# Editing an antibody against a FeoA-like domain

The surface this antibody covers is a stretch of strands and adjoining loops, where valine, isoleucine and leucine side chains lie among glycines and arginines. It belongs to the target, a ferrous iron transporter FeoA-like domain-containing protein from Acidobacteriota. All structures and binding effects here are model predictions, not experimental findings.

Target sequence: MALSQLEIGKVGVVSTLDLPDDVQHHLMHMGFVPEARVIALRRAPAGDPTVYAIDGLEIALRRDTACSIHIRRASDDLEGQP

Starting antibody Fv: VH: QVQLVQSGAEVKKPGSSVKVSCKASGGSISNDFISWVRQAPGQGLEWMGWIVAAVNLRNYAQKFQGRVIITADESSNTAYMELNSLKSEDTAVYYCAKLEHDYDDSSGNYRPTGLGIWGQGTMVTVSS VL: DIVLTQTPLSLPVSLGDQASISCRSSQSLLGSDGITYLHWYLQKPGQSPKLLIYKVSNRASGVPDRFSGSGSGTDFTLKISRVEAEDLGVYFCSQTDVDLRSTFGAGTKLELK

Structure prediction before any mutation:
């Protein structure tokens, strides 16, 4: 799923980035690397951008950027669930 | 569901520190907002801060900034609150609590629903 | 910081009375998403607080329908249609802001006359 689809208050796990090299490099330095955990904290009044947190840092991403960051829901990784 | 069990009561001297634990069972707390709230005897509730362990993110109330350290150990499914430079006015029951989220039909998204799960509380007494 | 002012601080009642508790906020609690994050908790003697009402008017699981919440903007009310002995304790209003920080009112003690 795309990061832009992550529900507020939910944690996702980064899989891949599909962005221009300079933007992708910057985001990876901020902690958007494979298997990193990210949370959607809040959305601006207009519905965009969304504030995410990763590796203790808050970053606002517009939907057109967040839709190109691929994740899975952390709940899909829960062990011991029936 | 998730249950929160806190460490036992403590008696501390002024100027010392206390570290209260909050162990969860029935589910992982790594992806949740775990808040700390205190209550002085006969008084109201005072929010101290929260942590999200999965992303190593913390938020502290201004009053406690610089004195409180909230941490978590994901391997033991335990959150901690450490309060430094204790004073007699820090005598209180300290609670951990889990912020709940529920799907809100009007917004089409999850929204906070308040602190739905609380630990039993830990009495911390600060006296000479 | 958002300040929540509860009135009254003490509310003596007889069993079967209707009770009404007010919470006033120093600023509007209406979020830009159209949602108001105003909650009510009940703390019985010797117990942890328990979530009673969330987002103004939604009852938490297991809360009887004699409890109702209402209000908007800065003014909020919790009503108990018929007070029972199990309803005695301290009621707190609370708000959750955009950073998921909380503040609490000072509390209203519901007690027998």
């Amino acid at each position: 799923m795309a990061l832009s689809q992550l529900e507020i208050g939910k944690v996702g796990v980064v899989s891949t980035l599909d962005l221009p090299d300079d933007v992708q490099h910057h985001l990876m330095h901020m902690g958007f690397v494979p298997e990193a955990r990210v949370i959607a904290l809040r959305r601006a009044p207009a519905g965009d951008p969304t504030v995410y947190a990763i590796d203790g840092l808050e970053i606002a991403l517009r939907r057109d950027t967040a839709c190109s960051i691929h994740i899975r829901r952390a709940s899909d990784d829960l062990e011991g669930q029936p | 569901q998730v249950q929160l069990v806190q460490s036992g009561a403590e008696v501390k001297k002024p100027g010392s520190s206390v570290k209260v634990s909050c162990k969860a069972s029935g589910g992982s707390i790594s992806n949740d907002f775990i808040s700390w709230v205190r209550q002085a005897p006969g008084q109201g509730l005072e929010w101290m801060g929260w942590i999200v362990a999965a992303v190593n993110l913390r938020n502290y109330a201004q009053k406690f900034q610089g004195r409180v350290i909230i941490t978590a150990d994901e391997s033991s499914n335990t959150a901690y609150m450490e309060l430094n430079s204790l004073k007699s006015e820090d005598t209180a029951v300290y609670y951990c609590a889990k912020l709940e989220h529920d799907y809100d039909d009007s917004s089409g998204n999850y929204r906070p629903t308040g602190l739905g799960i609380w630990g039993q509380g830990t009495m911390v007494t600060v006296s000479s | 910081d958002i300040v929540l002012t509860q009135t009254p601080l003490s509310l003596p009642v007889s069993l079967g009375d209707q009770a009404s508790i007010s919470c006033r906020s120093s600023q509007s609690l209406l979020g830009s998403d159209g949602i108001t994050y105003l909650h009510w908790y009940l703390q019985k003697p010797g117990q942890s607080p328990k979530l009673l009402i969330y987002k103004v008017s939604n009852r938490a699981s297991g809360v009887p329908d004699r409890f109702s919440g209402s209000g908007s903007g800065t003014d909020f009310t919790l009503k108990i249609s018929r007070v029972e002995a199990e309803d005695l304790g301290v009621y707190f209003c609370s708000q959750t802001d955009v950073d998921l920080r909380s503040t609490f009112g000072a509390g209203t003690k519901l007690e027998l006359k």

Antibody residues carry H: for the heavy chain or L: for the light chain, and residues without a prefix are the target's. Numbering runs sequentially along each chain. Each variant makes one swap in the incumbent, the best design so far, and is judged against it.

## H:N31Y

H:Asn31, in CDR-H1, rests against Val11. Does tyrosine here enhance binding?

No, predicted binding is diminished, and the starting design stays. The ring keeps Val11 and reaches Ala74 and Leu78, while H:Asn109 picks up Glu7. These added contacts do not explain the loss, but they show that touching more target is no guarantee of a better design.

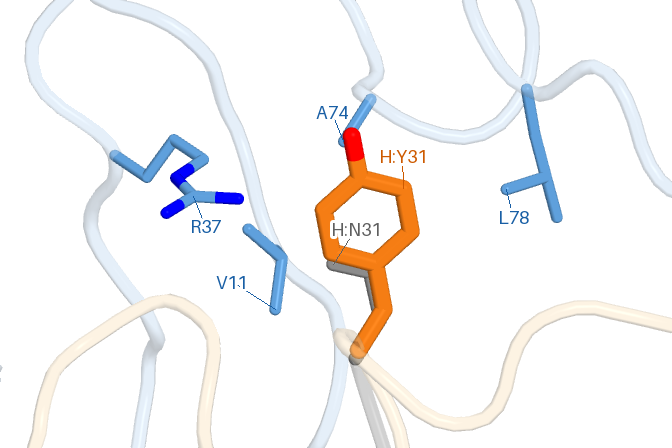
H:N31Y near Val11, Arg37, Ala74 and Leu78, with the old side chain in gray, the new one in orange and target residues in blue. The close-ups each come from a single predicted structure, whose polar contacts are dashed; some don't hold up in repeat predictions, and the text doesn't count them.

## H:T113I

H:Thr113, in CDR-H3, has no lasting contact with the target. How does isoleucine affect affinity?

Predicted affinity increases, and this variant becomes the incumbent. The isoleucine makes no lasting contact either, but H:His101 and H:Asn109 now pack against Ile8. L:Asp99 also comes close to the like-charged Glu58. The benefit is probably indirect: exchanging a hydroxyl for hydrocarbon may change how the loop settles.

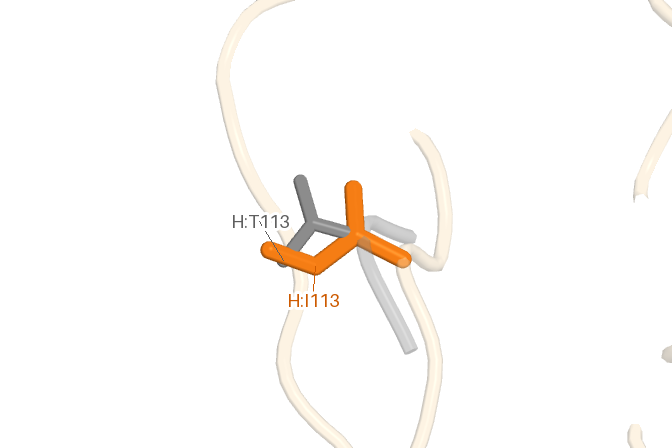
H:T113I, with no target residue close enough to draw.

## H:F33L

H:Phe33, in CDR-H1, lies against Ile39 and Leu41. Would leucine make the antibody stick better?

No, it makes predicted binding far worse. Leucine holds neither partner and the pose shifts. H:Asn31 and H:His101 find new contacts, while H:Val55 loses Ala53 and H:Asn109 loses its hydrogen bond to the Ile8 backbone. Leucine is hydrophobic too, so the ring's reach and flat face are probably what matter.

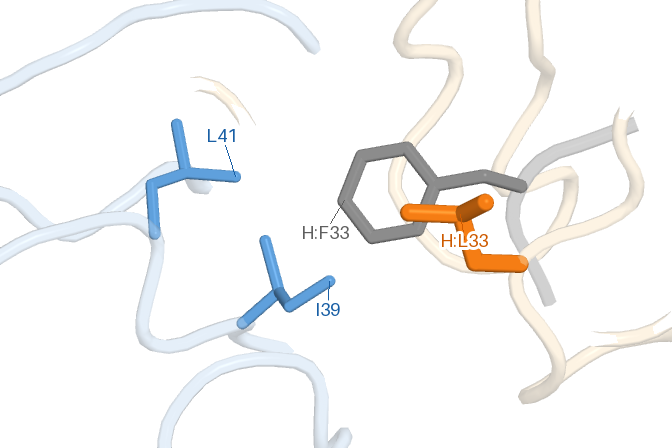
H:F33L beside Ile39 and Leu41.

## H:A54W

H:Ala54, in CDR-H2, packs against Arg37 and hydrogen-bonds to it through its backbone. If a tryptophan variant were built, would it beat the incumbent?

Probably not; it is predicted to fall far short. The model cannot place this variant with confidence, so there are no new contacts to trust. A plausible reading is that a position so close to the target has little room for a double ring.

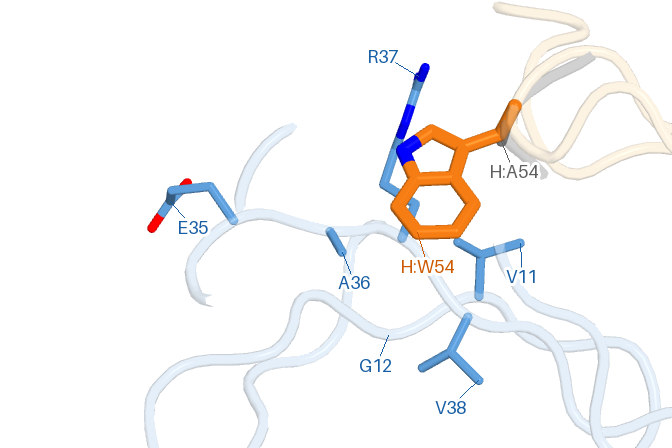
H:A54W laid onto the earlier design's pose, with Val11, Gly12, Glu35, Ala36, Arg37 and Val38.

## L:L100H

L:Leu100, in CDR-L3, has no steady hold on the target. What does histidine do to complex formation?

Complex formation is predicted to be favoured, and the swap joins H:T113I in the incumbent. Histidine hydrogen-bonds to the backbone of Leu41, which a leucine side chain cannot do. That bond seems to outweigh losses elsewhere: H:Val55 packing on Ala53, H:His101 packing on Ile8, and the bond from H:Asn109 to the Ile8 backbone.

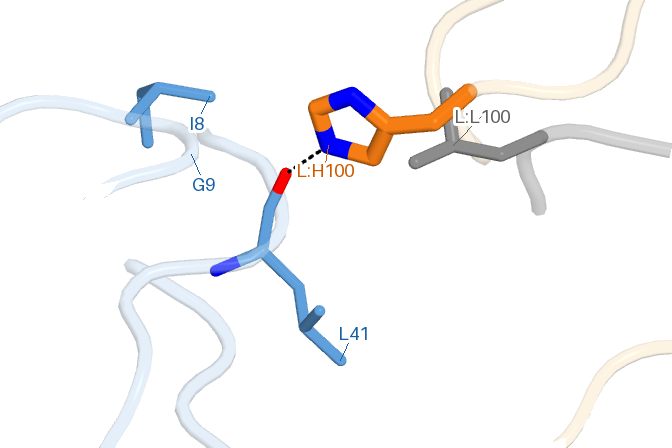
L:L100H with Ile8, Gly9 and Leu41.

## H:Y110A

H:Tyr110, in CDR-H3, leans on Lys10. Gain, loss or no change from cutting it back to alanine?

No change is predicted, so the incumbent keeps its tyrosine. Alanine only grazes Glu7 and Ile8. Since a whole aromatic ring can go at no evident cost, its contact with Lys10 probably contributes little overall.

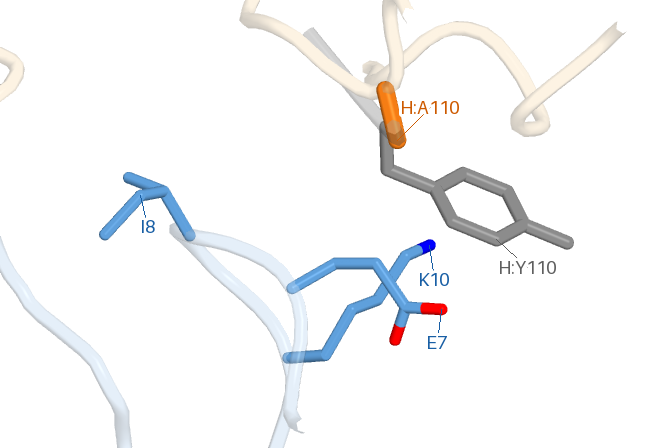
H:Y110A near Glu7, Ile8 and Lys10.

## H:A54V

H:Ala54 still packs on Arg37 and bonds to it through the backbone. Is binding enhanced by valine, a modest step up in size?

No, predicted binding is greatly diminished. Valine touches Val11 and Arg37, but the backbone hydrogen bond disappears, as does the salt bridge from the framework residue H:Glu74 to Arg37. Even two extra methyl groups appear enough to disturb the fit around this arginine.

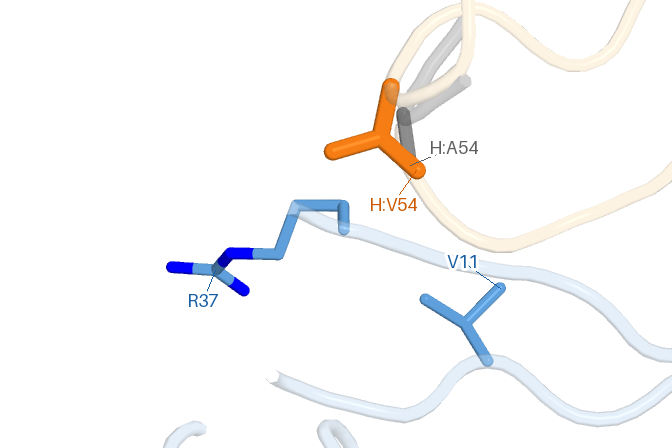
H:A54V next to Val11 and Arg37.

## H:G26D

H:Gly26, in CDR-H1, makes no persistent contact with the target. What is the effect of aspartate on affinity?

The model finds no discernible effect, and the swap is left behind. Aspartate finds no steady partner either, so the new charge likely faces solvent, where it neither helps nor harms.

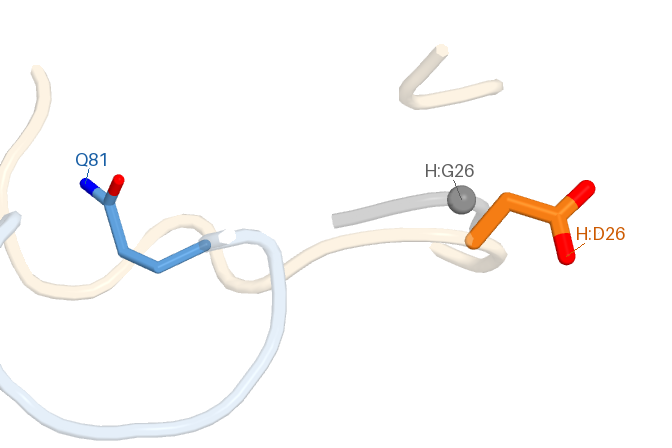
H:G26D with the target's Gln81.

## H:H101Q

In the incumbent, H:His101 of CDR-H3 just brushes Ile8 and Gly9. Does glutamine help the antibody hold on?

No, predicted binding stays roughly where it was, and histidine remains. Glutamine packs on Gly9 and hydrogen-bonds both to the Gly9 backbone and to Lys10. Why this brings no gain is unclear, though bonds at an exposed site may simply replace those made with water.

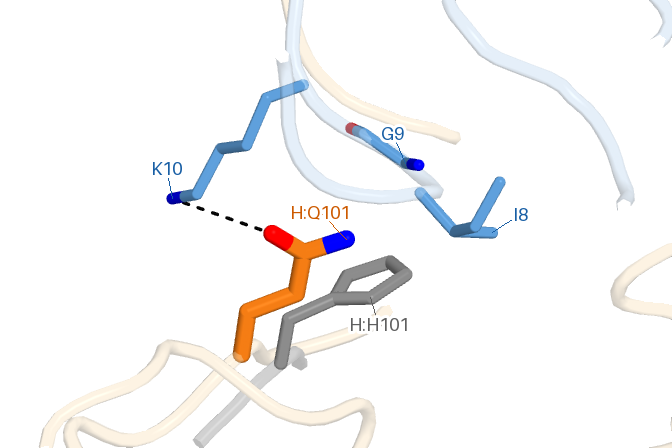
H:H101Q alongside Ile8, Gly9 and Lys10.

## H:V52Y

H:Val52, in CDR-H2, sits against Ile39. Would a tyrosine variant outdo the incumbent?

Probably not; the prediction puts it far behind, with no reliable binding pose. Valine and isoleucine make a compact hydrophobic pair, and a long ring ending in a hydroxyl may not fit the same space. Without a dependable structure, that remains an inference.

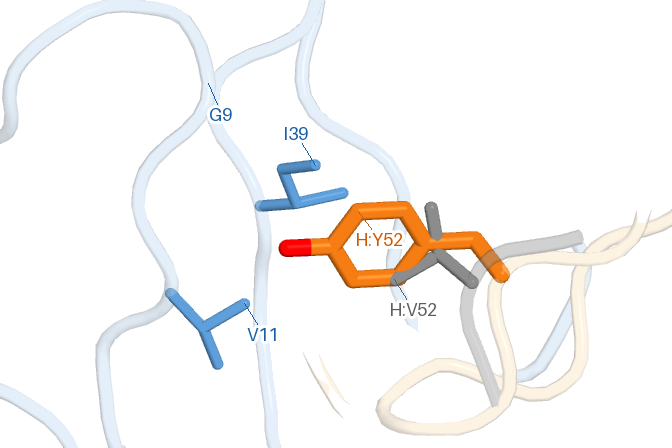
H:V52Y with Gly9, Val11 and Ile39.

## H:V55E

H:Val55, in CDR-H2, nestles against Arg37, Val38 and Ile39, and shares a backbone hydrogen bond with Gly56. How does complex formation fare with glutamate?

It is predicted to be strongly disfavoured, and no trustworthy pose emerges. Arg37 might look like a partner for an acid, but the site is largely nonpolar. A longer, charged side chain probably suits it poorly in both shape and chemistry.

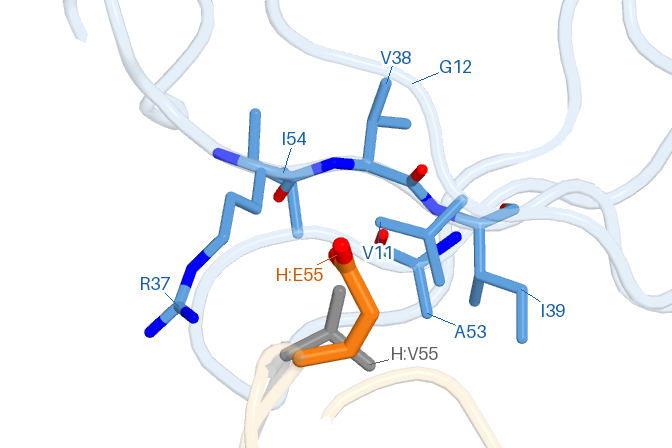
H:V55E laid onto the earlier design's pose, among Val11, Gly12, Arg37, Val38, Ile39, Ala53 and Ile54.

## H:A54W with L:His100 present

Tryptophan again replaces H:Ala54, with its packing and backbone bond to Arg37, this time in an incumbent carrying L:L100H. Gain, loss or no change?

A large predicted loss. This time there is a pose: tryptophan touches Val11, Val13, Arg37, Val38 and Ala74, and hydrogen-bonds to the backbones of Gly12 and Val38. Ala53 trades H:Leu57 for H:Val55. As with valine, however, the backbone bond to Arg37 is gone, suggesting that the close fit allowed by alanine is worth more than the extra surface.

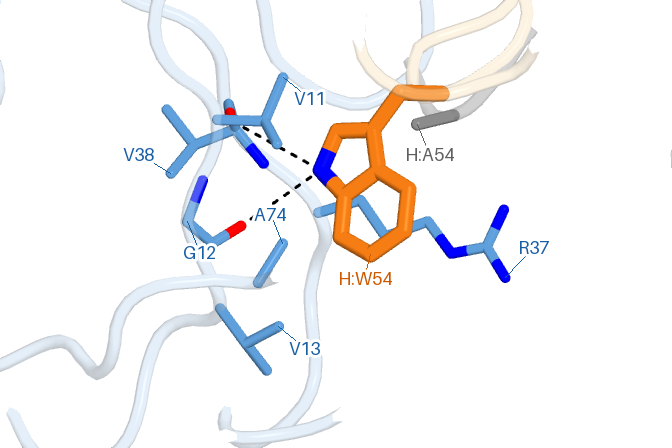
H:A54W with Val11, Gly12, Val13, Arg37, Val38 and Ala74.

## H:V55W

H:Val55 holds its place against Arg37, Val38 and Ile39, with its backbone bonded to Gly56. Does tryptophan, a large hydrophobic replacement, enhance binding?

No, predicted binding drops sharply, and the model cannot settle on a pose. With glutamate also faring badly, charge cannot be the whole story. The site probably needs a compact side chain that lets the two backbones meet.

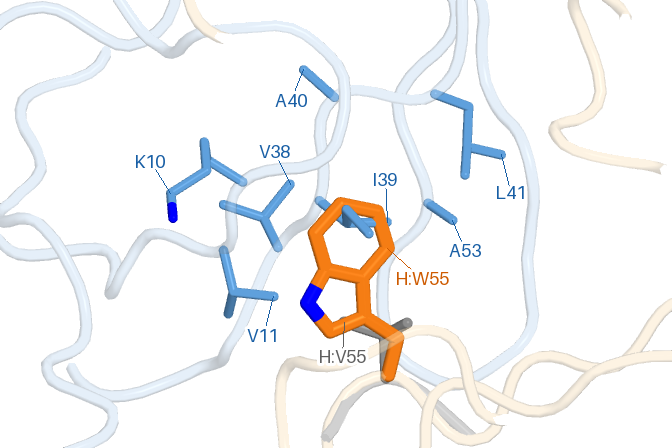
H:V55W laid onto the earlier design's pose, with Lys10, Val11, Val38, Ile39, Ala40, Leu41 and Ala53.

## H:Y110N

H:Tyr110 still rests on Lys10. What happens to affinity with asparagine in its place?

Predicted affinity increases, and the swap is carried forward with H:T113I and L:L100H. Asparagine itself hardly reaches Ile8, but its neighbours gain: H:His101 packs on Lys10, H:Asn109 hydrogen-bonds to Arg43, and H:Pro112 meets Gly9. Removing the ring cannot be the full explanation, since alanine made no difference. Asparagine may favour a loop shape that presents these other residues better.

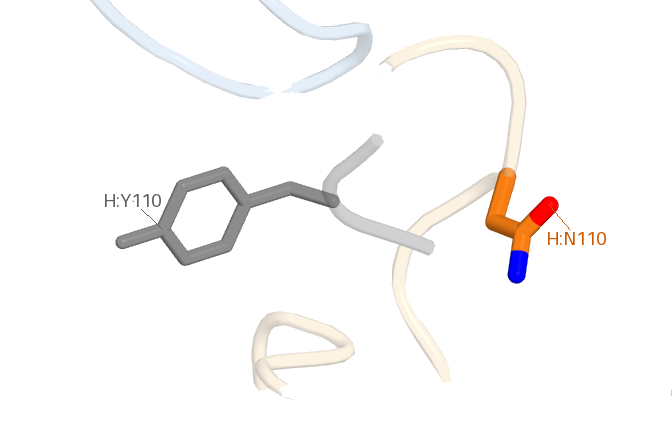
H:Y110N with the old binder laid onto the new pose and no target residue near enough to draw.

## H:F33L with H:Asn110 present

H:Phe33 now packs against Gly9 and Ile39. In this setting, does leucine make the antibody stick better?

No, predicted binding is again far worse. Leucine has no stable contact, and the recently gained links from H:Asn109 to Arg43 and H:Pro112 to Gly9 vanish. H:Asn31 reaches Ala74 and H:His101 bonds to the Ile8 backbone, without making up the difference. The ring may help position CDR-H3 as well as touch the target.

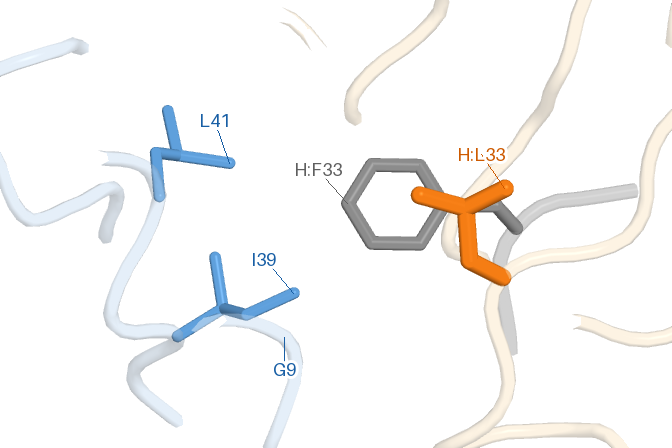
H:F33L near Gly9, Ile39 and Leu41.

## H:F33V

Here valine replaces the same H:Phe33 ring, which lies on Gly9 and Ile39. Would this variant beat the incumbent?

Probably not; it is predicted to trail by a wide margin. Valine loses hold of the target and the pose moves. H:Val55, H:Asn110 and L:Val98 gain contacts with Ala53, Glu7 and Arg42 respectively, while H:His101 leaves Lys10 and H:Pro112 leaves Gly9. Like leucine, valine seems too small to span the gap.

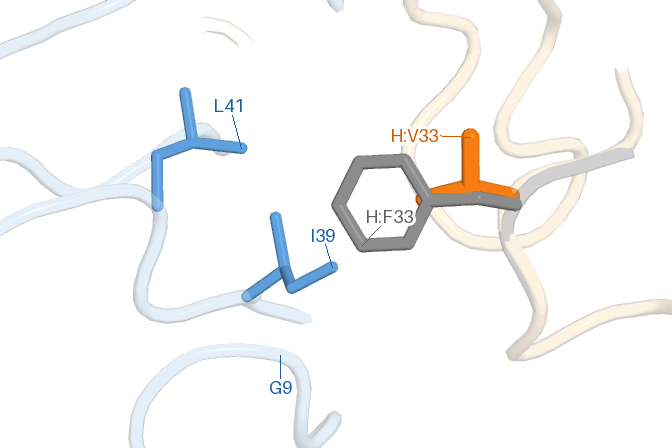
H:F33V near Gly9, Ile39 and Leu41.

## H:A54E

H:Ala54 lies against the positively charged Arg37, bonded to it through the backbone. Does glutamate favour complex formation?

No, the complex is predicted to be strongly disfavoured. Glutamate does pack on Arg37 and form a salt bridge with it, but the H:Glu74 bridge and the backbone bond are both lost. One ion pair merely replaces another. Valine, tryptophan and glutamate all give up that backbone bond, which points to size as their shared problem.

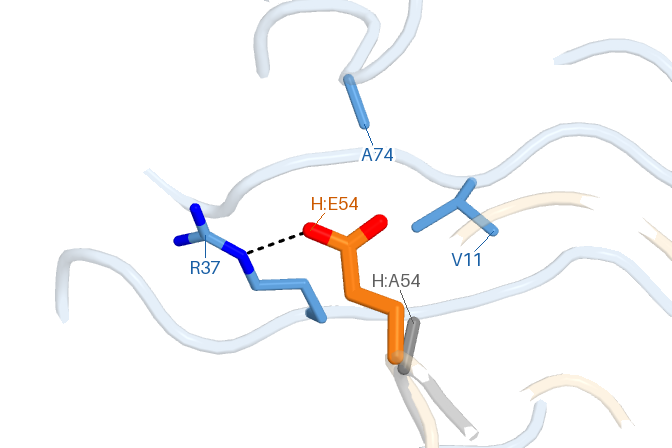
H:A54E with Val11, Arg37 and Ala74.

## H:L57I

H:Leu57, in CDR-H2, covers Leu41, Ala53 and Gly56. Gain, loss or no change from its isomer, isoleucine?

No change is predicted, and leucine stays. Isoleucine keeps Ala53 and Gly56 and exchanges Leu41 for Glu58, while H:Val55 regains Ala53. This position appears to tolerate different branching in a hydrophobic side chain of the same size.

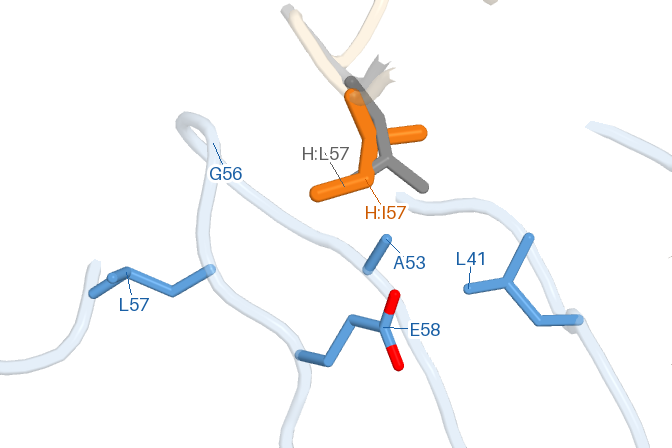
H:L57I with the target's Leu41, Ala53, Gly56, Leu57 and Glu58.

## The resulting design

The best design overall carries H:T113I, L:L100H and H:Y110N. Its predicted binding is far better than that of the starting antibody, and its interface is modelled with confidence.

Final antibody Fv: VH: QVQLVQSGAEVKKPGSSVKVSCKASGGSISNDFISWVRQAPGQGLEWMGWIVAAVNLRNYAQKFQGRVIITADESSNTAYMELNSLKSEDTAVYYCAKLEHDYDDSSGNNRPIGLGIWGQGTMVTVSS VL: DIVLTQTPLSLPVSLGDQASISCRSSQSLLGSDGITYLHWYLQKPGQSPKLLIYKVSNRASGVPDRFSGSGSGTDFTLKISRVEAEDLGVYFCSQTDVDHRSTFGAGTKLELK

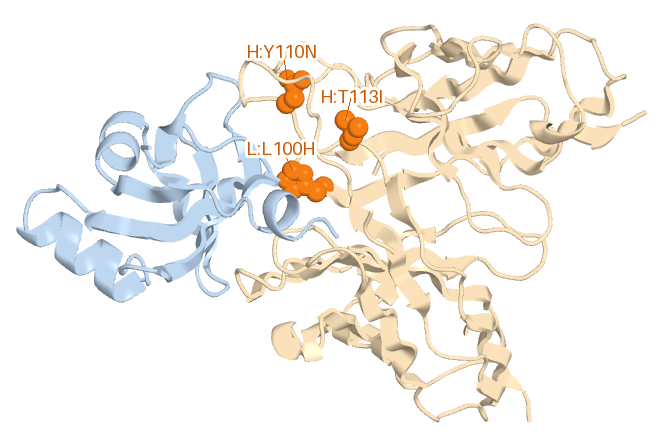
The whole final complex, with the target in pale blue, the binder in pale orange and side chains that differ from the start as orange spheres.

## What this target wants

The predictions favour a closely fitted core on the strand from Arg37 to Leu41. That means an aromatic ring at H:33 against Gly9 and Ile39, compact valines at H:52 and H:55, and alanine at H:54. This arrangement preserves the backbone bonds to Arg37 and Gly56 and the salt bridge from H:Glu74 to Arg37. Either leucine or isoleucine serves at H:57.

Around that core, the model favours histidine at L:100 to bond with the Leu41 backbone, next to the retained salt bridge between L:Asp99 and Arg42. In CDR-H3 it prefers asparagine at H:110 and isoleucine at H:113. Both probably act through the loop, which ends up meeting Ile8, Gly9, Lys10 and Arg43.

The predictions argue against shrinking H:Phe33, putting tyrosine at H:31, and adding bulk at H:52, H:54 or H:55, including a glutamate at either of the last two. On this surface, a new contact is seldom predicted to pay if it disturbs the fit already there.